User: The target is a HigB family toxin from a type II toxin-antitoxin system in Verrucomicrobiota, possibly just one domain of it.

Target sequence: MRIITRKFLEAAKRTHAKARAPLDHWFRITRAAQWRDFNQTRKTFAHADQVTAKSGRIVTVFNITNDFRLITAIHYNRQEVFTMRFLTHAEYSKNTWIASL

Starting design, an 88-residue minibinder: LREEIRELLEEAEELWEEIVELAKELAELNRRKGRQYFNNGKFAIDLVRELAGSDDDLEQNKENIEEIVQVMKEMIRDIKRLIRELRQ

Predicted structure:
Amino acid sequence: MRIITRKFLEAAKRTHAKARAPLDHWFRITRAAQWRDFNQTRKTFAHADQVTAKSGRIVTVFNITNDFRLITAIHYNRQEVFTMRFLTHAEYSKNTWIASL
Amino acid sequence: LREEIRELLEEAEELWEEIVELAKELAELNRRKGRQYFNNGKFAIDLVRELAGSDDDLEQNKENIEEIVQVMKEMIRDIKRLIRELRQ
Repeated sequence: MRIITRKFLEAAKRTHAKARAPLDHWFRITRAAQWRDFNQTRKTFAHADQVTAKSGRIVTVFNITNDFRLITAIHYNRQEVFTMRFLTHAEYSKNTWIASL
Repeated sequence: LREEIRELLEEAEELWEEIVELAKELAELNRRKGRQYFNNGKFAIDLVRELAGSDDDLEQNKENIEEIVQVMKEMIRDIKRLIRELRQ
């Protein structure tokens, strides 16, 4: 998968040192992956969750440890993963991020 | 730096206009694929607009927009190739 953008992930790692190794792991696995649909994504990351925003936009949420959530948009037809938000578990649980997507 | 971001946004808007026309042409040949590429392009330009409007880390925003602009250029090439293949 092509990851858009790596600069987003570098910023997240600078802000959250504890997320550095888990984000590097997520990046390495995802860059090498060729997911055709969400079922394949979930075979790779068993805890991945698919959420439909109010607008109808579908986002895919990855657990980055128990403490963080990476919010993405995946274009399977183009093999592209857009990194949208990087949230602490507390921020994710408030659900305010759904309204901005 | 702000001027560079403004120039990138202008470029992305031009690419979006081309994507819209190509996606319409593609939809005449294959409605599902045309809709997919329209939605892919819409997502890309919306993200560029968000980043270009942000006053946060301008250097990071510029670099992110540059990568998205490259994705939009690749999308145009892919749509053109697909249209050609479907017309054969």

Where is the site?

Model: It spans the target's N-terminal stretch, including R2, I4, T5, K7 and R14, and a patch including R57, H75, N77, R78, F82 and R85. The binder meets it mainly with helices 2 and 3. All structures here are computed, and every effect comes from comparing predicted interfaces, with nothing measured.

User: The binder's D78, on helix 3, forms a salt bridge with the target's R78. Does D78H show enhanced predicted affinity over the starting design?

Model: No, diminished. Histidine hydrogen-bonds to R78, but the salt bridge is gone, and the binder's E74 sits near the like-charged target E80. A largely neutral ring is probably a poorer partner for arginine than a carboxylate. The starting design remains the working design.

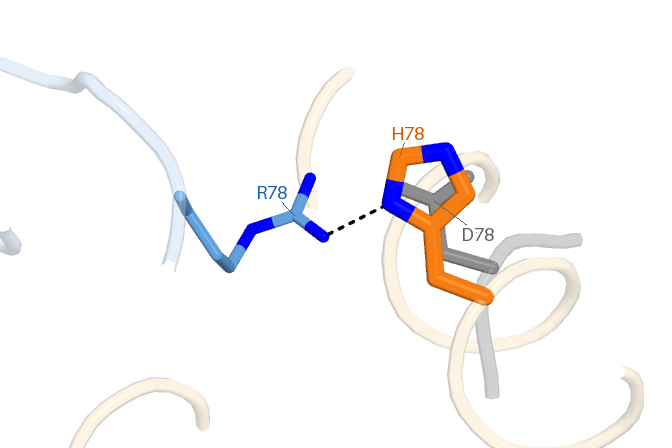
D78H beside target R78, with the old side chain gray, the new one orange and target residues blue. Here and below, any dashes link polar atoms that lie close in one sampled model; a bond that most other predictions lack is treated as absent in the text.

User: Also on helix 3, Q60 rests against target K7, while N64 touches and hydrogen-bonds to target T5. Up, down or flat: predicted binding after Q60E and N64D?

Model: Up. E60 keeps the K7 contact and forms a salt bridge with target R14, while D64 lies against T5 and pairs with K7. The binder's D46 also pairs with target R57. Added negative charge seems to suit this basic surface, though neither mutation can be credited alone. Both enter the working design.

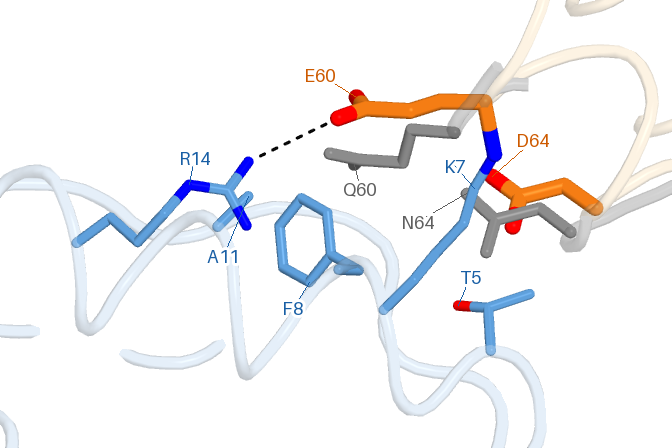
Q60E and N64D with target T5, K7, F8, A11 and R14.

User: V71, in helix 3, only grazes target R2, I4, R78 and E80. Is V71P tolerated without loss of predicted affinity?

Model: No, a great deal is lost. Proline does sit against R2 and I4, although the binder's E67 loses touch with I4. The contacts hardly explain so large a drop. Proline lacks a backbone amide hydrogen, so it probably disturbs the helix. V71 stays.

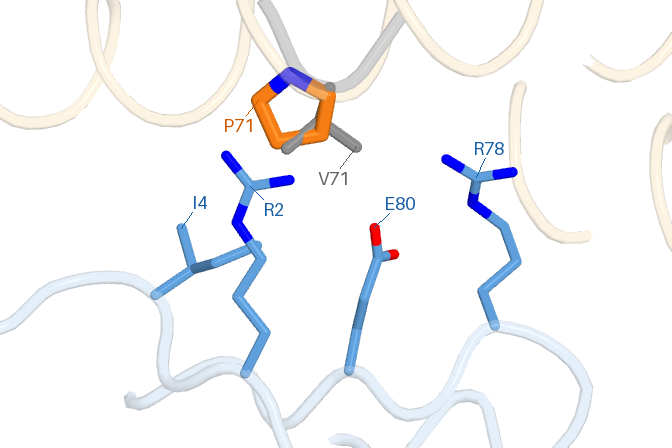
V71P with target R2, I4, R78 and E80.

User: F43, on helix 2, lies against target R57, A73, H75, F82 and M84. Assume F43D were introduced. Is binding predicted to drop?

Model: No, it's predicted to rise. Aspartate forms a salt bridge with R57 and a hydrogen bond with H75, and the neighbouring binder A44 now touches F82. Satisfying the two polar side chains apparently outweighs the ring's broader coverage, even with the binder's K42 now close to R57. F43D joins the working design.

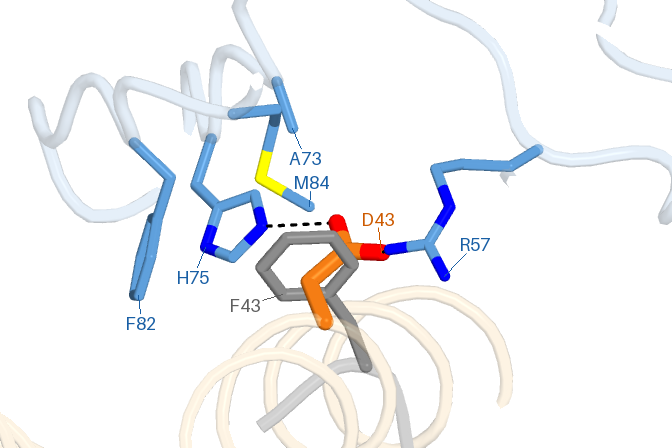
F43D with target R57, A73, H75, F82 and M84.

User: N40, on helix 2, hydrogen-bonds to target H75 and N77 and touches H75 and R78. The binder's D78 still pairs with R78. Does a candidate with N40Q and D78Y have higher predicted affinity than the working design?

Model: No, lower. Q40 keeps the bond to N77 but loses the one to H75, and Y78 finds no lasting partner. The binder's Y37 also leaves R78. Losing the salt bridge would fit the D78H result, but the longer amide may share the blame. Neither is kept.

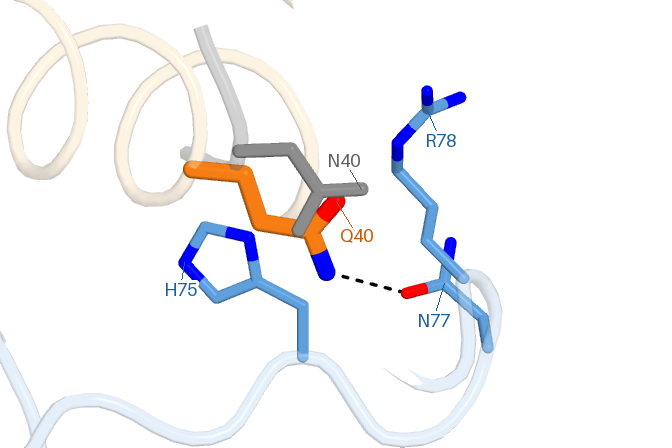
N40Q with target H75, N77 and R78.

User: Y37 on helix 2 and M75 on helix 3 both lean on target R78, while L47 on helix 2 just brushes target F82 and T83. Is predicted binding up, down or flat after Y37E, L47W and M75W?

Model: Down, by a lot. Yet E37 hydrogen-bonds to N77 and pairs with R78, W47 reaches target F8 and M84, and W75 covers H75, R78, E80 and F82, hydrogen-bonding to E80. The binder's N40 loses contact with R78. Two bulky rings may crowd the interface, but this candidate cannot separate the mutations. The working design is unchanged.

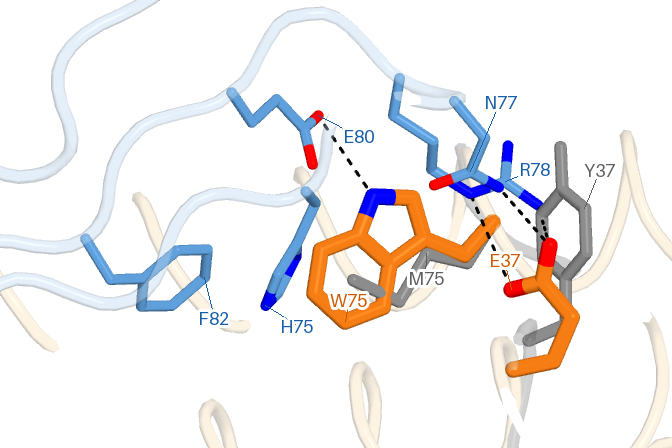
Y37E and M75W with target H75, N77, R78, E80 and F82.

User: Q36, on helix 2, rests on target N77. Is Q36L tolerated in the prediction?

Model: Yes, with predicted affinity essentially unchanged. Leucine touches N77 too, while the binder's Y37 slips off R78. This contact seems not to need an amide. With nothing gained, Q36 stays.

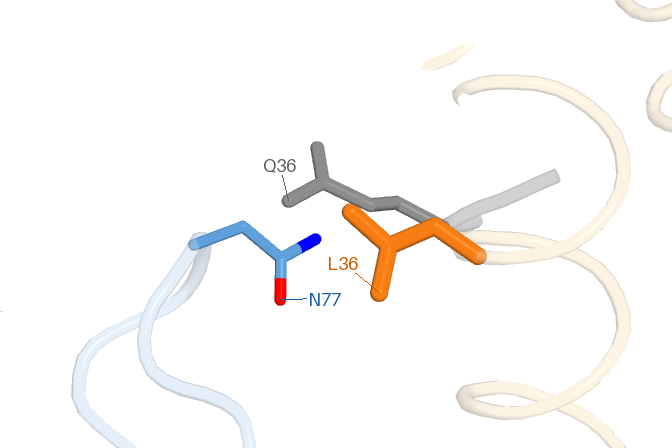
Q36L beside target N77.

User: Assume M75W were introduced alone, replacing the methionine that lies against target R78. Is binding predicted to drop?

Model: Yes, it's predicted to drop. Tryptophan again spreads over H75, R78, E80 and F82 and hydrogen-bonds to E80. The binder's E74 gains a salt bridge with R78, while N40 loses touch with it. More contact does not help here, perhaps because a rigid ring fits less comfortably than flexible methionine. M75 is retained.

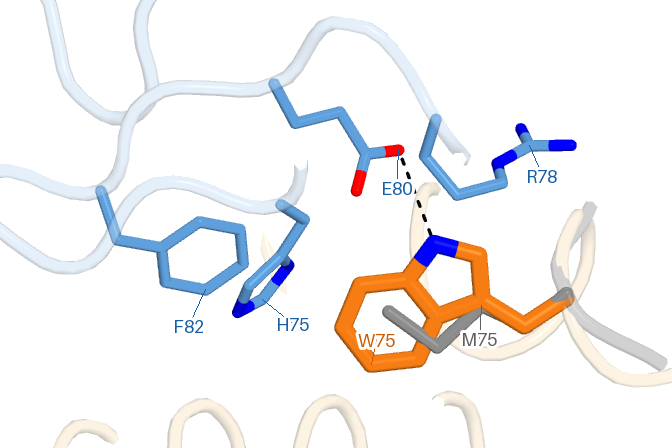
M75W with target H75, R78, E80 and F82.

User: Y37 lies against target R78, and I68, on helix 3, scarcely reaches target I4. Do Y37W and I68M enhance predicted affinity?

Model: No, they diminish it. W37 still rests on R78, and M68 contacts I4 and F82. These contacts don't account for the decline, and either mutation could be responsible. Both are left behind.

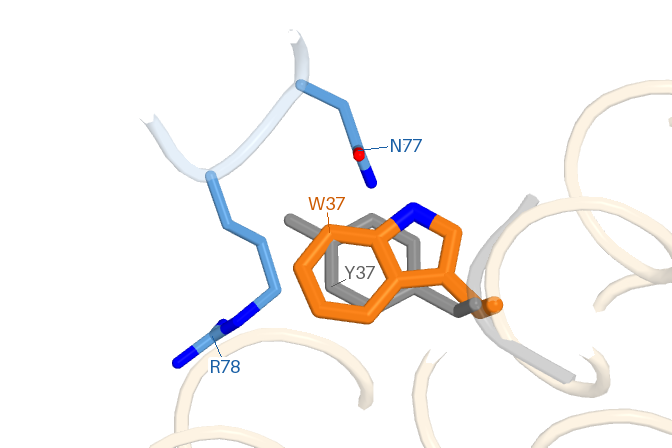
Y37W with target N77 and R78.

User: N40 hydrogen-bonds to target H75 and N77, D43 bonds to R57 and H75, and E63, on helix 3, forms a salt bridge with K7. Up, down or flat in the prediction after N40S, D43E and E63L?

Model: Sharply down. S40 keeps only the H75 hydrogen bond. E43 still pairs with R57 and touches A73, H75 and F82, but no longer hydrogen-bonds to H75. L63 touches K7 without a charge to match it. Shedding several polar links at once is the likely cost, and none of these mutations carries forward.

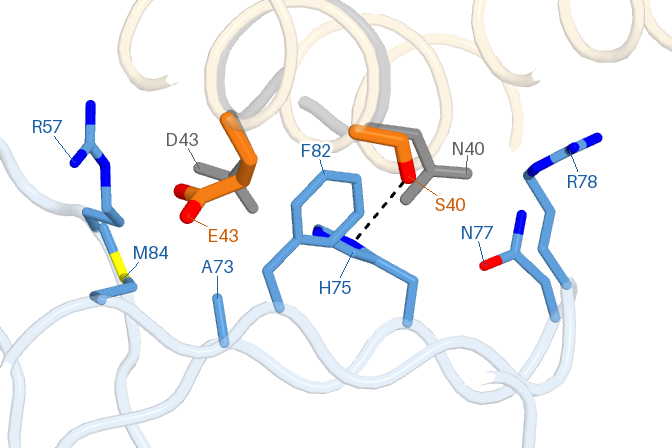
N40S and D43E with target R57, A73, H75, N77, R78, F82 and M84.

User: Q36 touches target N77, and S54, in a binder loop, has no consistent target contact. Are Q36L and S54D tolerated together without a predicted loss?

Model: Yes, predicted affinity is about the same. L36 sits on N77 as it does alone, and D54 finds no stable partner, which probably explains why the extra charge adds nothing. The working design stands.

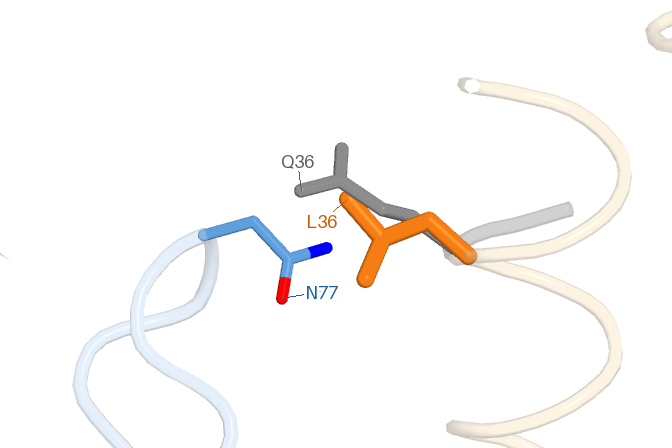
Q36L next to target N77.

User: Besides N40, with its bonds to target H75 and N77, helix 2 carries K42, close to the like-charged target R57. Assume N40T and K42E were introduced. Is binding predicted to drop?

Model: Yes, steeply. T40 hydrogen-bonds to H75 and touches F82 but loses N77 and R78. E42 contacts R57 without forming a salt bridge. As with serine, position 40 may be too short to link H75 and N77, although K42E could also contribute. Neither is adopted.

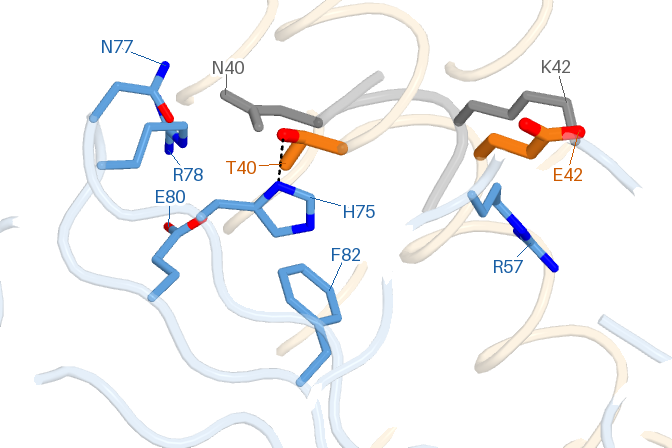
N40T and K42E with target R57, H75, N77, R78, E80 and F82.

User: E50, on helix 2, forms a salt bridge with target R85. Q36 touches N77, and I68 grazes I4. Does combining Q36V, E50A and I68M improve predicted affinity?

Model: No, it weakens it. V36 still meets N77 and M68 touches F82, but A50 has no lasting contact. The missing R85 salt bridge is a plausible cause, though I68M also appears in an earlier weaker candidate. The working design stays as it is.

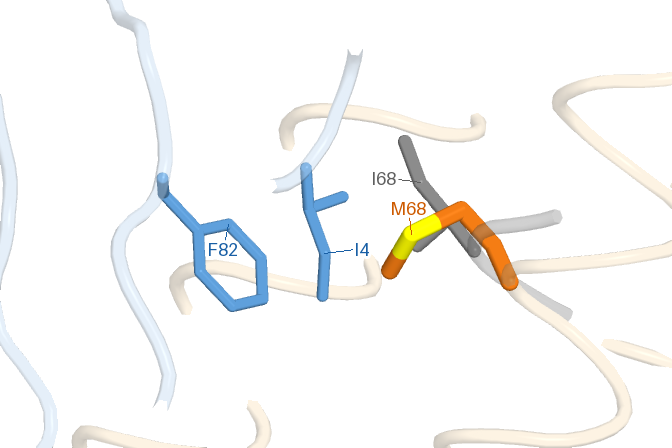
I68M with target I4 and F82.

User: Y37 leans on target R78, D64 hydrogen-bonds to T5, and I68 lightly brushes I4. Which way does predicted binding go after Y37F, D64M and I68D?

Model: Far down. The model cannot place this binder with confidence, so there are no reliable new contacts to read. Removing the acid near T5 and K7 while putting a charge beside hydrophobic I4 could be the trouble, but that is conjecture. All three are discarded.

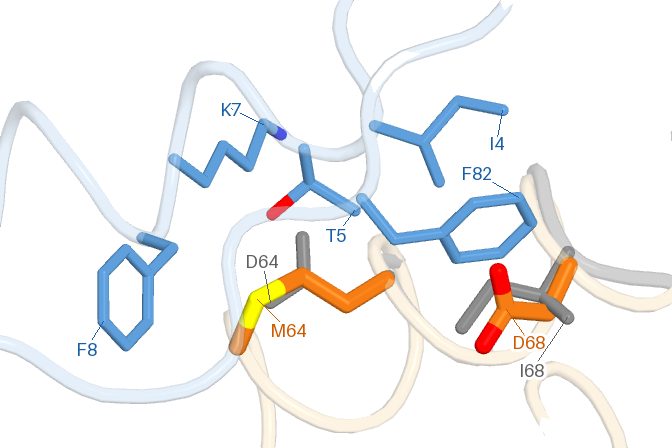
D64M and I68D laid onto the earlier design's pose, with target I4, T5, K7, F8 and F82.

User: E67, on helix 3, makes only glancing contact with target I3, I4 and T5. Is E67Q tolerated without a predicted loss?

Model: Yes, predicted affinity holds about level. Q67 settles against I4, while the binder's I68 touches T5 and E74 pairs with R78. The negative charge at 67 appears dispensable, but removing it brings no clear gain, so E67 remains.

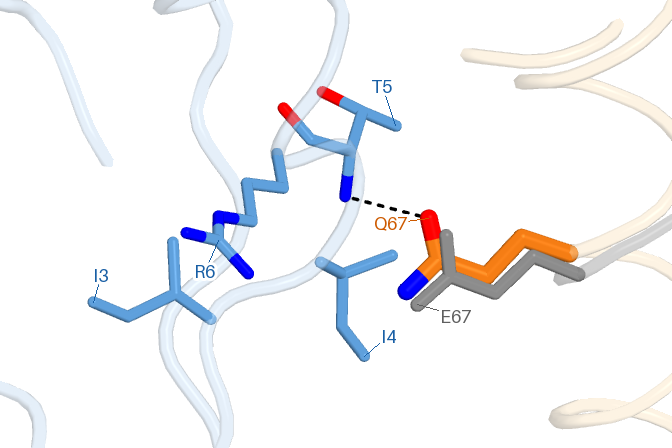
E67Q with target I3, I4, T5 and R6.

User: Y37 rests on target R78, E60 pairs with R14, and E67 skims I3, I4 and T5. Assume Y37E, E60S and E67R were introduced. Is binding predicted to drop?

Model: No, it's predicted to rise. E37 hydrogen-bonds to N77, S60 touches K7, and R67 lies along I4 and R6 despite sharing R6's charge. The binder's L47 now meets T5 and F82, S54 hydrogen-bonds to K7, and K42 is no longer near R57. A closer fit around the target's N-terminal stretch may explain the gain, though no single mutation can claim it. All three enter the working design.

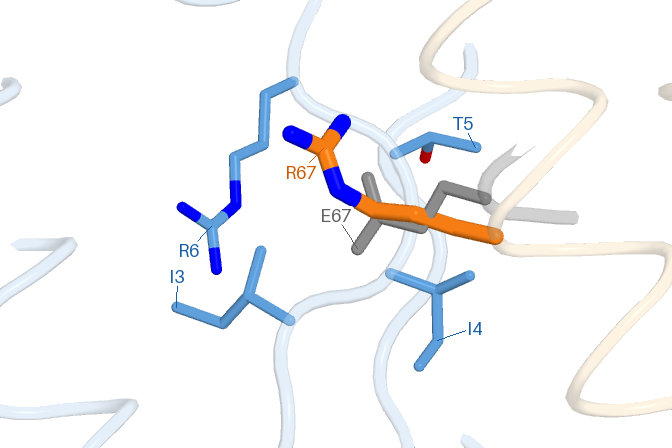
E67R with target I3, I4, T5 and R6.

User: Which design comes out best overall?

Model: That last candidate, which is predicted to bind far better than the start. It carries Y37E, F43D, Q60S, N64D and E67R, and its interface is modelled with confidence.

Final sequence: LREEIRELLEEAEELWEEIVELAKELAELNRRKGRQEFNNGKDAIDLVRELAGSDDDLESNKEDIERIVQVMKEMIRDIKRLIRELRQ

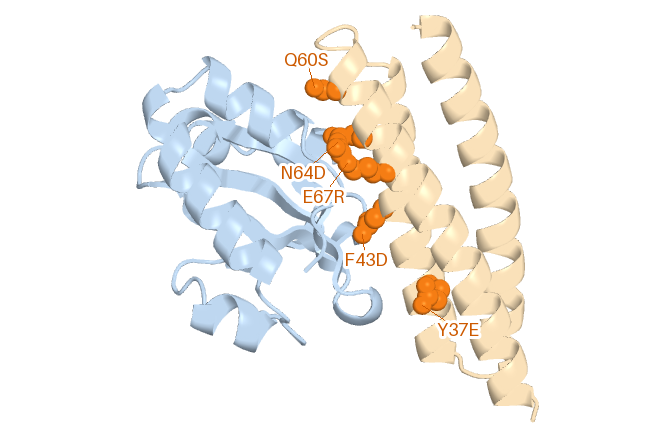
The whole final complex, with the target pale blue, the binder pale orange and side chains that differ from the start as orange spheres.

User: What does this target want from a binder?

Model: The predictions favor well-placed acids facing its basic side chains: binder D43 at target R57 and H75, and D78 at R78, each supported by a single mutation. In the final model, binder E50 also pairs with R85, D56 with K7, D57 with R14 and E74 with R2, while D64 hydrogen-bonds to the backbone of R6 and K7. Asparagine looks best at binder position 40, beside H75 and N77, although its replacements all come with other mutations.

Moderately sized hydrophobic residues supply the packing: binder L47 and I68 on target T5 and F82, V71 on I4, and M75 on R78. Position 36 accepts leucine, and 60 and 67 need not be acidic. The predictions argue against proline at 71, tryptophan at 75 and giving up the acid at 78, and they show that extra contacts alone do not make a better design.